Mutating an antibody Fv against a DUF192 domain-containing protein

The target is a DUF192 domain-containing protein from Pseudomonadota: MRCLLKYSLISLLALVLSQHSYAFEREAIRLDTAKGSITIEVELAITPAERKQGLMGRDDFGPGDAMLFIYPGEQRLSFWMKGTPVSLDIIFFDGEGAWLNTAYGTIPFSLDSYSSVAPGRYVLEVVAGEAKRLGIGEGTLLLGKAGP

The starting Fv, with its heavy chain (HC) and light chain (LC) each numbered sequentially, is: VH: EVQLQQSGPELVQPGASVKISCKTSGYTFTDYSMHWVKQSHGKSLEWIGGIQPGNGKTSYKQSFKDKATLTVDKSSSTAYMELNSLTSEDSAVYYCATYLFDYWGQGTLVTVSA VL: DILLTQSPAILSVSPGERVSFSCRASQSRSKSLHWFQQRINGSPRLLIEYVSKLVSGIPSRFSGSGSGTDFTLTINSVESEDIADYYCQQLYGKTFTFGSGTKLEIK

Predicted structure:
Amino acid sequence: MRCLLKYSLISLLALVLSQHSYAFEREAIRLDTAKGSITIEVELAITPAERKQGLMGRDDFGPGDAMLFIYPGEQRLSFWMKGTPVSLDIIFFDGEGAWLNTAYGTIPFSLDSYSSVAPGRYVLEVVAGEAKRLGIGEGTLLLGKAGP
Amino acid sequence: EVQLQQSGPELVQPGASVKISCKTSGYTFTDYSMHWVKQSHGKSLEWIGGIQPGNGKTSYKQSFKDKATLTVDKSSSTAYMELNSLTSEDSAVYYCATYLFDYWGQGTLVTVSA
Amino acid sequence: DILLTQSPAILSVSPGERVSFSCRASQSRSKSLHWFQQRINGSPRLLIEYVSKLVSGIPSRFSGSGSGTDFTLTINSVESEDIADYYCQQLYGKTFTFGSGTKLEIK
Repeated sequence: MRCLLKYSLISLLALVLSQHSYAFEREAIRLDTAKGSITIEVELAITPAERKQGLMGRDDFGPGDAMLFIYPGEQRLSFWMKGTPVSLDIIFFDGEGAWLNTAYGTIPFSLDSYSSVAPGRYVLEVVAGEAKRLGIGEGTLLLGKAGP
Repeated sequence: EVQLQQSGPELVQPGASVKISCKTSGYTFTDYSMHWVKQSHGKSLEWIGGIQPGNGKTSYKQSFKDKATLTVDKSSSTAYMELNSLTSEDSAVYYCATYLFDYWGQGTLVTVSA
Repeated sequence: DILLTQSPAILSVSPGERVSFSCRASQSRSKSLHWFQQRINGSPRLLIEYVSKLVSGIPSRFSGSGSGTDFTLTINSVESEDIADYYCQQLYGKTFTFGSGTKLEIK
């Protein structure tokens, strides 16, 4: 009786703690921008579940943070701000890593979509203002993983 | 150089409507959200709402949802705010501002008098 | 909605003094806290973005700090051109909120 209660309490606490955290794999990526070649650290959203979660509930997402969404192939992409509490710059890239367009300063919690202007495969999300600060825009090339 | 030029002062009667313009230059109008802010005399700044000019989509503070209407004209790079059913409590300076609130218009004084 | 309370309502200091403006949020929500200056008859001017990032063209005597619910704008050595109202702002959720403001006076 006592052992079962102890294990149940521990399991419940662990379950509650796991429900309040969501971990994404992190990677350094390189981009060629108007301000030169840069390296940024991103959280990766690769699986359908990771892409669906995205930045929902990320109250402390700020400058220096980034999320890179990776799709299995090129498609017309539509993003929304569901559950997303901070304004973002949403940056769309095609399958070659070439910049397509940026939605600057998105409206938090908006259920309206922000779409790529052509078929895309990669989406980079940063807080509003960071795309401009990093020089990410027309002519930018997403090069992929930095280092070995 | 980024510039936001607002329309001039408005003196209006209670119950009327007013439409304030914010003409922009020096940046790509359709790429960036535009915001509107109210400042009553001697009071703090109050966010009214925002609009994405590229798709026309809006968000409003709840207290302004039935008071203000935000629109854009992409061909003239101009944002608009219409205030309806004006009362003396709507007398204020109204500002437009860019998506980071880093560039502001000069303000438009609206005076609602009997 | 987040309420931003600035204190005190008025700061009176001598030229060259260090001054600090306080902004307290009713909830700990976001690092998207910014600071503005508004001189008499002027439009607001962005000074600090994201708590501590000094905006290009703003004098280095201005700085920002804080976390959670407590944020501070500091002028290291006040100059006469700093006479203005100062506002904090948080860009969070469906409502973007401005603080109540603090007036800076020079004695």

All structures and binding effects described here are computed predictions, and none has been measured.

The first step is HC L100I, in CDR-H3, and it is predicted to stabilize the complex. Leucine and isoleucine both rest against A128 and G129 in a target loop, so the direct partners are unchanged. The difference appears next door, where HC Y99 now touches the target's D89 and forms hydrogen bonds to it and to the backbone of G129. Isoleucine is as hydrophobic as leucine but branches closer to the main chain, and that shape may help seat the neighbouring tyrosine. HC I100 is carried forward.

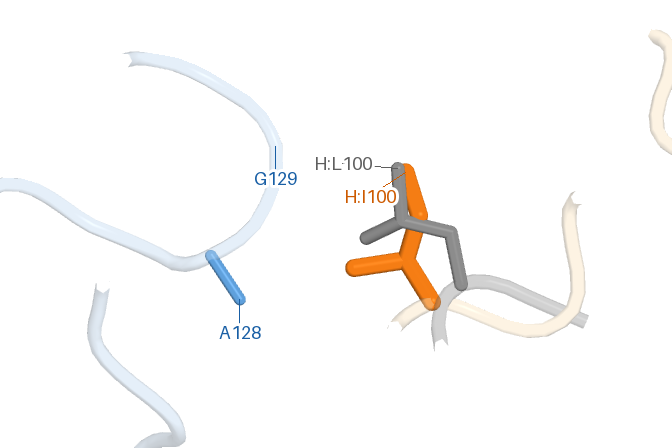
HC L100I beside target A128 and G129, with the old side chain in gray, the new one in orange and target residues in blue. These views use one predicted model apiece and draw its polar contacts as dashes; the discussion ignores those that don't recur across predictions.

The second step combines LC Y92L and LC K94P, both in CDR-L3. Predicted affinity is higher than for the best design so far. The tyrosine at LC 92 lies against the target's D59 and P85 and forms a hydrogen bond to D59; leucine keeps both partners but gives up the bond. At LC 94, lysine only grazes the target's P108 and F109, whereas proline settles against F109. Proline rings often pair well with aromatic rings, and proline also stiffens a loop, so either effect could contribute. Because the mutations arrive together, neither can take the credit alone. Both are kept.

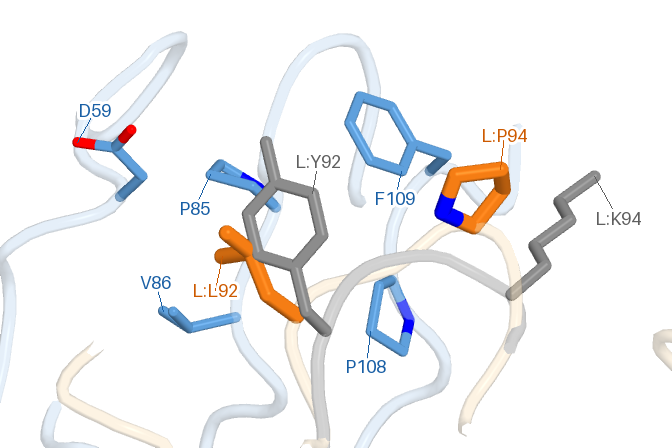
LC Y92L and LC K94P with target D59, P85, V86, P108 and F109.

The third step pairs HC I100L with LC L92Y, restoring the starting residues at both positions, and is predicted to destabilize the complex. HC L100 still meets the target's A128 and G129, and LC Y92 recovers its hydrogen bond to D59. However, HC Y99 loses both its contact and its hydrogen bond with D89, and HC Q52 leaves the target's I107. The loss at D89 mirrors the first step, supporting the idea that isoleucine helps position HC Y99, though the cost cannot be divided between the two mutations. HC I100 and LC L92 stay.

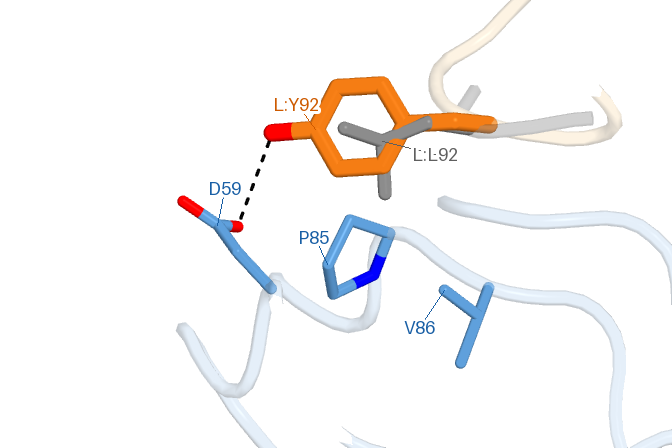
LC L92Y with target D59, P85 and V86.

In the fourth step, LC P94W, predicted affinity is much lower. Tryptophan contacts the target's F109 just as proline does, but the surroundings shift. HC Q52 loses its hydrogen bond to the backbone of the target's G105 and its contact with I107, while LC K31 gains a salt bridge with the target's D65. Changes spread over both chains suggest that the bulky ring, or the loss of proline's rigidity, disturbs how the Fv sits. Proline is retained.

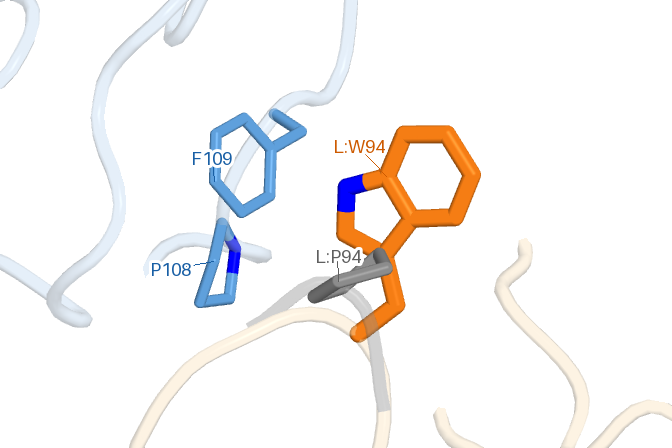
LC P94W next to target P108 and F109.

The fifth step, HC Y99E, is predicted to destabilize the complex severely. In the best design so far, this CDR-H3 tyrosine touches the target's D89, Y104, G105, A128, G129 and K132, and forms hydrogen bonds to D89 and the G129 backbone. With glutamate, the binding arrangement cannot be modelled reliably, so there are no new contacts to interpret. Plausibly, removing the ring takes away a broad contact surface, and a negative charge near D89 adds repulsion. The mutation is discarded.

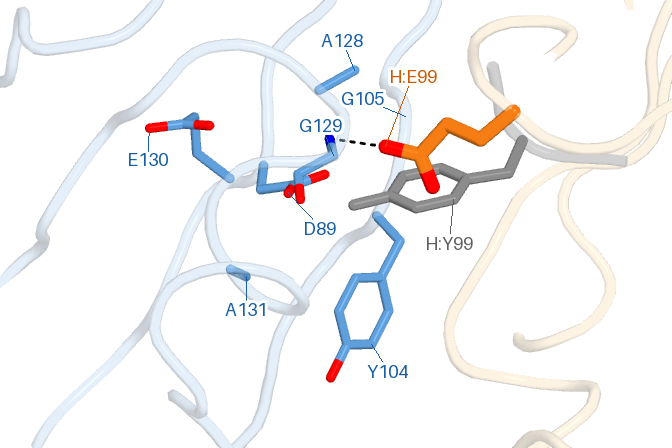
HC Y99E with target D89, Y104, G105 and the stretch from A128 to A131.

The sixth step makes LC G93A in CDR-L3, and predicted affinity is lower. Glycine forms a main-chain hydrogen bond with the backbone of the target's P85. Alanine preserves that bond and adds contacts with P108 and F109, but its neighbours give ground: LC L92 loses the target's D59, and LC P94 loses F109. The added methyl group may nudge the loop out of place, or the loop may need a backbone shape that glycine adopts more easily. Glycine remains.

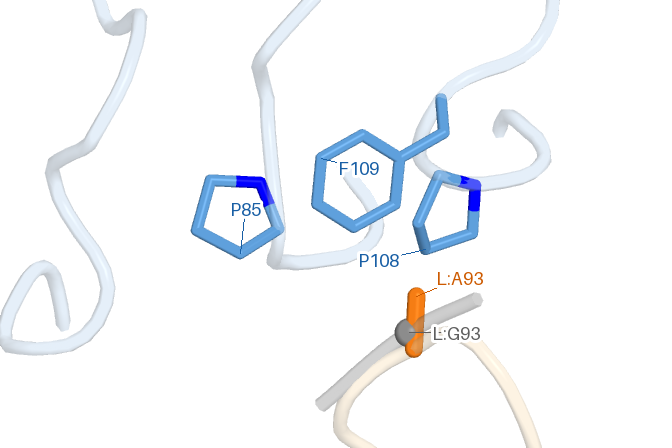
LC G93A with target P85, P108 and F109.

The seventh step is HC T58A, in CDR-H2, which is predicted to stabilize the complex. Neither threonine nor alanine is in consistent contact with the target, and the only change elsewhere is that HC Q52 stops touching the target's I107. The contacts do not explain this gain, although an indirect effect on the shape of CDR-H2 is possible. HC A58 joins the best design so far.

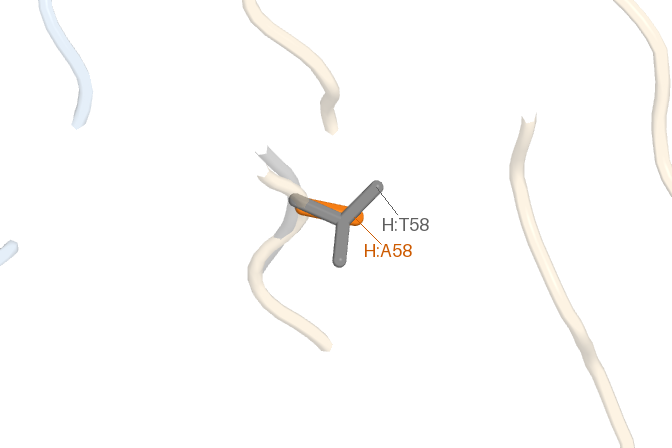
HC T58A, with no target residue near enough to be drawn.

The eighth step changes the adjacent residue with HC K57G, and predicted affinity is higher. Lysine lies against D112 in a target loop, without forming a salt bridge, while glycine only brushes it. Removing a positive charge from beside an aspartate might look harmful, but holding a long, flexible side chain at an interface costs freedom of motion and some of its surrounding water. Lysine may not repay that cost here, or glycine may simply suit the loop's backbone. HC G57 is carried forward.

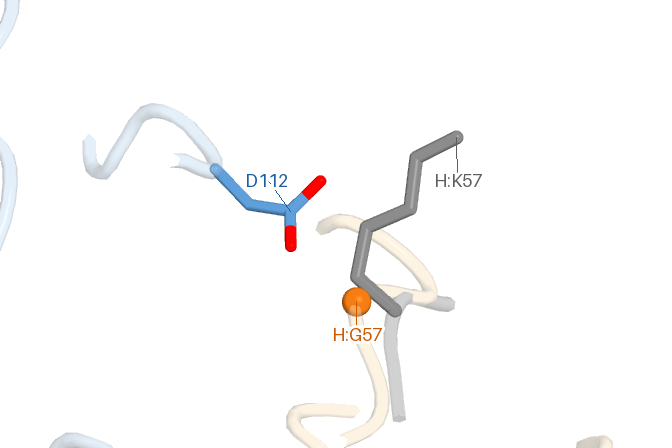
HC K57G beside target D112.

The ninth step, HC S33H in CDR-H1, gives a much lower predicted affinity. Serine forms hydrogen bonds with the backbone of the target's Y104 and G105. Histidine also bonds to both, presses against G105, I107 and Y114, and adds a hydrogen bond to Y114. LC F96 gains contact with I107 as well, while HC N55 loses its hydrogen bond to the backbone of the target's S113. The interface looks richer, yet the likely reading is that the ring crowds a space suited to serine and displaces part of CDR-H2. More contacts need not mean a better fit, and serine stays.

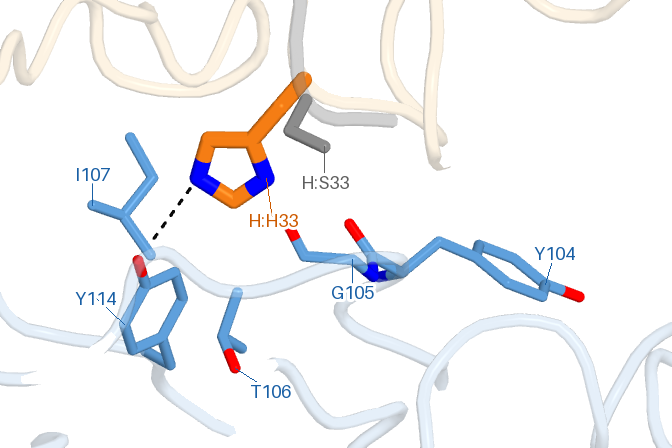
HC S33H among target Y104, G105, T106, I107 and Y114.

The tenth step is LC L92P, and it is predicted to destabilize the complex. Leucine lies against the target's D59 and P85, whereas proline makes only glancing contact with D59, P85 and V86. Its side chain curls back onto its own backbone and probably cannot cover P85 as well. It may also restrict the loop just before LC G93, which bonds to the target's main chain. Leucine is kept.

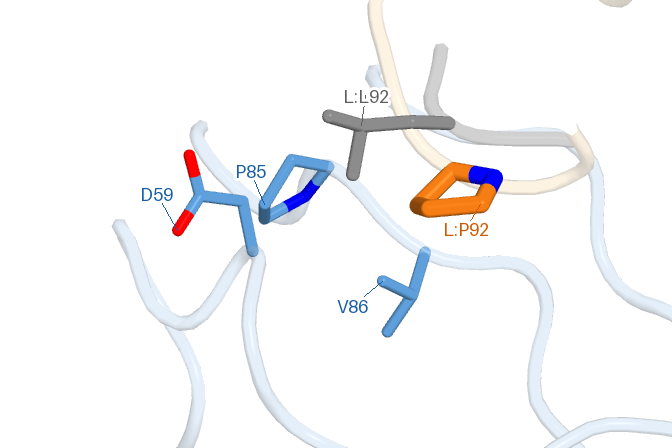
LC L92P with target D59, P85 and V86.

The eleventh step, HC Y32T in CDR-H1, leaves predicted affinity essentially unchanged. Tyrosine touches the target's Y104 and the helical residue K132. Threonine keeps Y104 but no longer reaches K132, and the neighbouring HC S33 gains a contact with G105. Either the K132 contact matters little or the new one makes up for it; in both cases, an aromatic ring seems dispensable here. With no gain, the best design so far keeps its tyrosine.

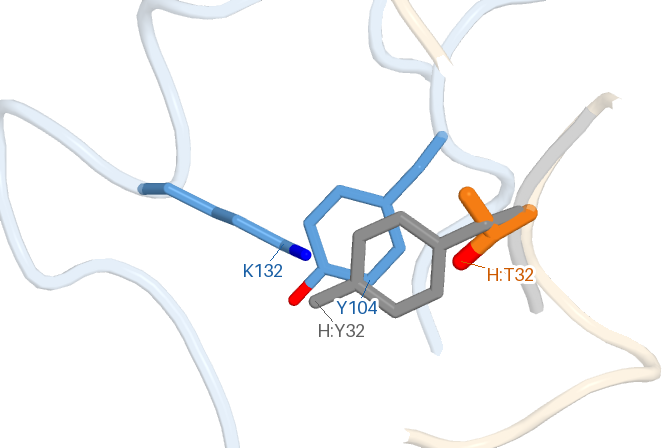
HC Y32T with target Y104 and K132.

The twelfth step combines HC Y99L in CDR-H3 with LC F96N in CDR-L3. Together they are predicted to destabilize the complex greatly. Of the tyrosine's partners on the target, leucine retains only Y104, and the hydrogen bonds to D89 and G129 disappear. HC I100 also loses G129. On the other chain, phenylalanine rests on the target's P108, but the smaller, polar asparagine finds no lasting partner. Each mutation removes an aromatic contact and either could be costly, but their shares cannot be separated. Neither is adopted.

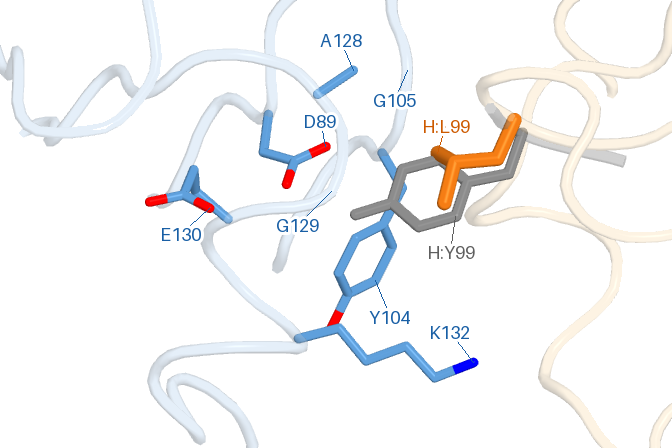
HC Y99L with target D89, Y104, G105, A128, G129, E130 and K132.

The thirteenth step makes HC Y99G alone, and predicted affinity is lower. With no side chain, the position loses its hold on the target, including the hydrogen bonds to D89 and G129, and HC I100 again slips away from G129. This suggests that the two CDR-H3 residues support each other. The loss is milder than with glutamate, consistent with an empty space being less harmful than a negative charge near D89. Tyrosine is retained.

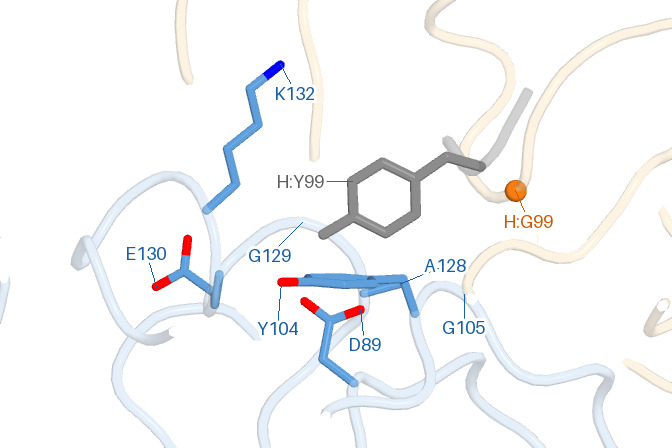
HC Y99G with target D89, Y104, G105, A128, G129, E130 and K132.

In the fourteenth step, HC Y99Q is predicted to destabilize the complex. Glutamine can form hydrogen bonds, but here it only touches the target's Y104 and replaces none of the tyrosine's bonds. HC I100 loses G129 once more, and a new contact between HC N55 and the target's D112 does not compensate. Taken together, the substitutions suggest that this site needs both a broad ring and a polar tip with enough reach to meet D89. HC Y99 stays.

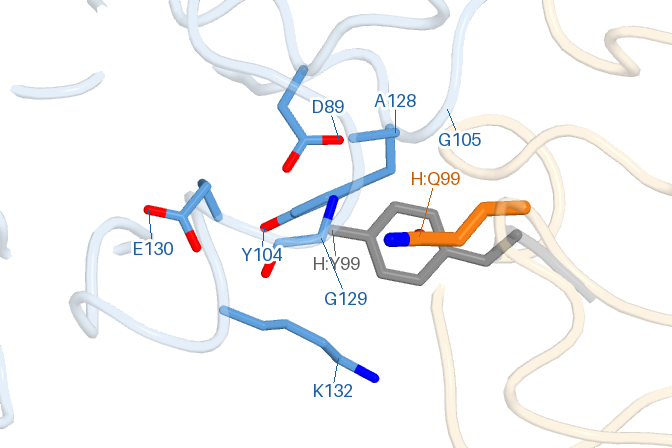
HC Y99Q with target D89, Y104, G105, A128, G129, E130 and K132.

The fifteenth step is LC L92V, and predicted affinity is about the same. The shorter valine keeps leucine's contact with the target's P85 but loses D59, while LC K31 picks up a contact with the target's G62. Set beside the proline result, this suggests that firm hydrophobic contact with P85 matters more at this position than reaching D59. Valine offers no advantage, so leucine remains.

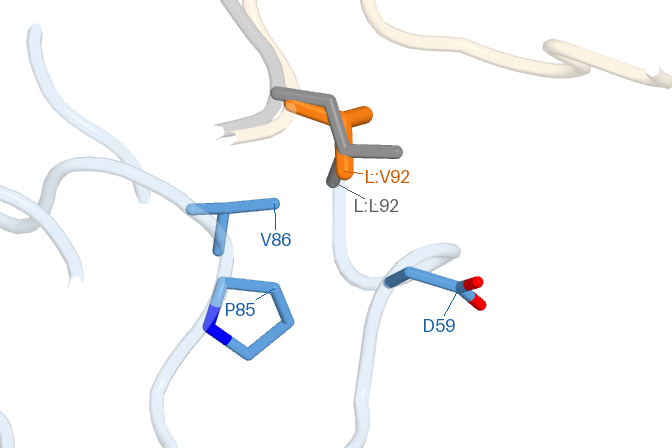
LC L92V with target D59, P85 and V86.

The sixteenth step, HC G57R, is predicted to destabilize the complex. Where glycine scarcely meets the target's D112, arginine lies against it and forms a salt bridge. The contacts alone therefore do not account for the loss. A surface salt bridge competes with water and often yields little, and both lysine and arginine fare worse than glycine here, which points to a cost for long, positive side chains or a backbone preference for glycine. HC G57 is kept.

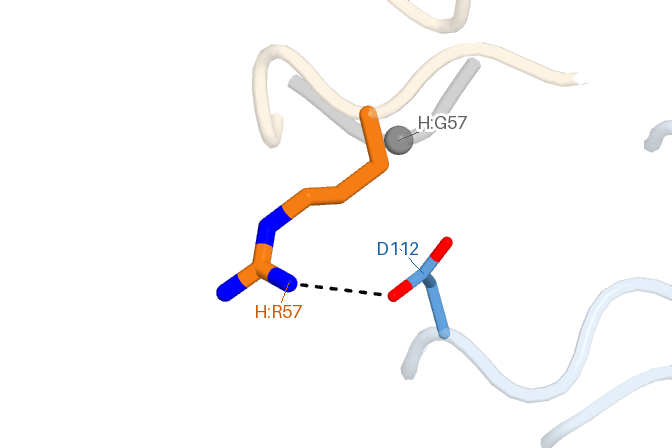
HC G57R beside target D112.

The best design overall is the one reached in the eighth step, carrying HC K57G, T58A and L100I with LC Y92L and K94P. Its predicted affinity is much higher than that of the starting Fv, and its interface is modelled with confidence.

Its sequence is: VH: EVQLQQSGPELVQPGASVKISCKTSGYTFTDYSMHWVKQSHGKSLEWIGGIQPGNGGASYKQSFKDKATLTVDKSSSTAYMELNSLTSEDSAVYYCATYIFDYWGQGTLVTVSA VL: DILLTQSPAILSVSPGERVSFSCRASQSRSKSLHWFQQRINGSPRLLIEYVSKLVSGIPSRFSGSGSGTDFTLTINSVESEDIADYYCQQLLGPTFTFGSGTKLEIK

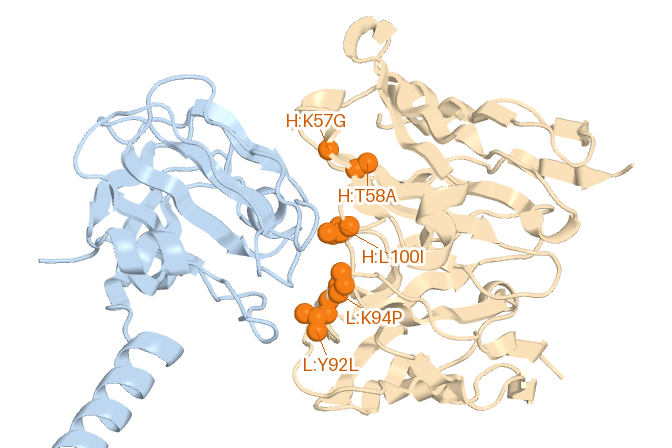
The whole final complex, with the target in pale blue, the binder in pale orange and side chains that differ from the start as orange spheres.

For this target, the predictions favor an interface anchored by tyrosine at HC 99, spanning the target's Y104, G105, A128 and G129 and bonding to D89, with isoleucine beside it at HC 100. They favor a small serine at HC 33 to bond with the backbone at Y104 and G105, while HC 32 accepts tyrosine or threonine. In CDR-H2, they prefer glycine at HC 57 and, for unclear reasons, alanine at HC 58.

In CDR-L3, they favor leucine or valine at LC 92 against the target's P85, glycine at LC 93 for the main-chain hydrogen bond, and proline at LC 94 against F109. Phenylalanine at LC 96, on P108, is sensible to keep, although it is never changed alone. The final model also has HC D31 bonding to the backbone of Y104, LC Y50 bonding to that of A128, and LC R29 forming a salt bridge with D59, but their importance is untested.

The predictions argue against replacing HC Y99, especially with an acidic residue, and against bulky rings at HC 33 or LC 94, alanine at LC 93, proline at LC 92, and long, positive side chains at HC 57. An added contact or salt bridge is not enough by itself, and the predictions tend to favor side chains that leave their neighbours well seated.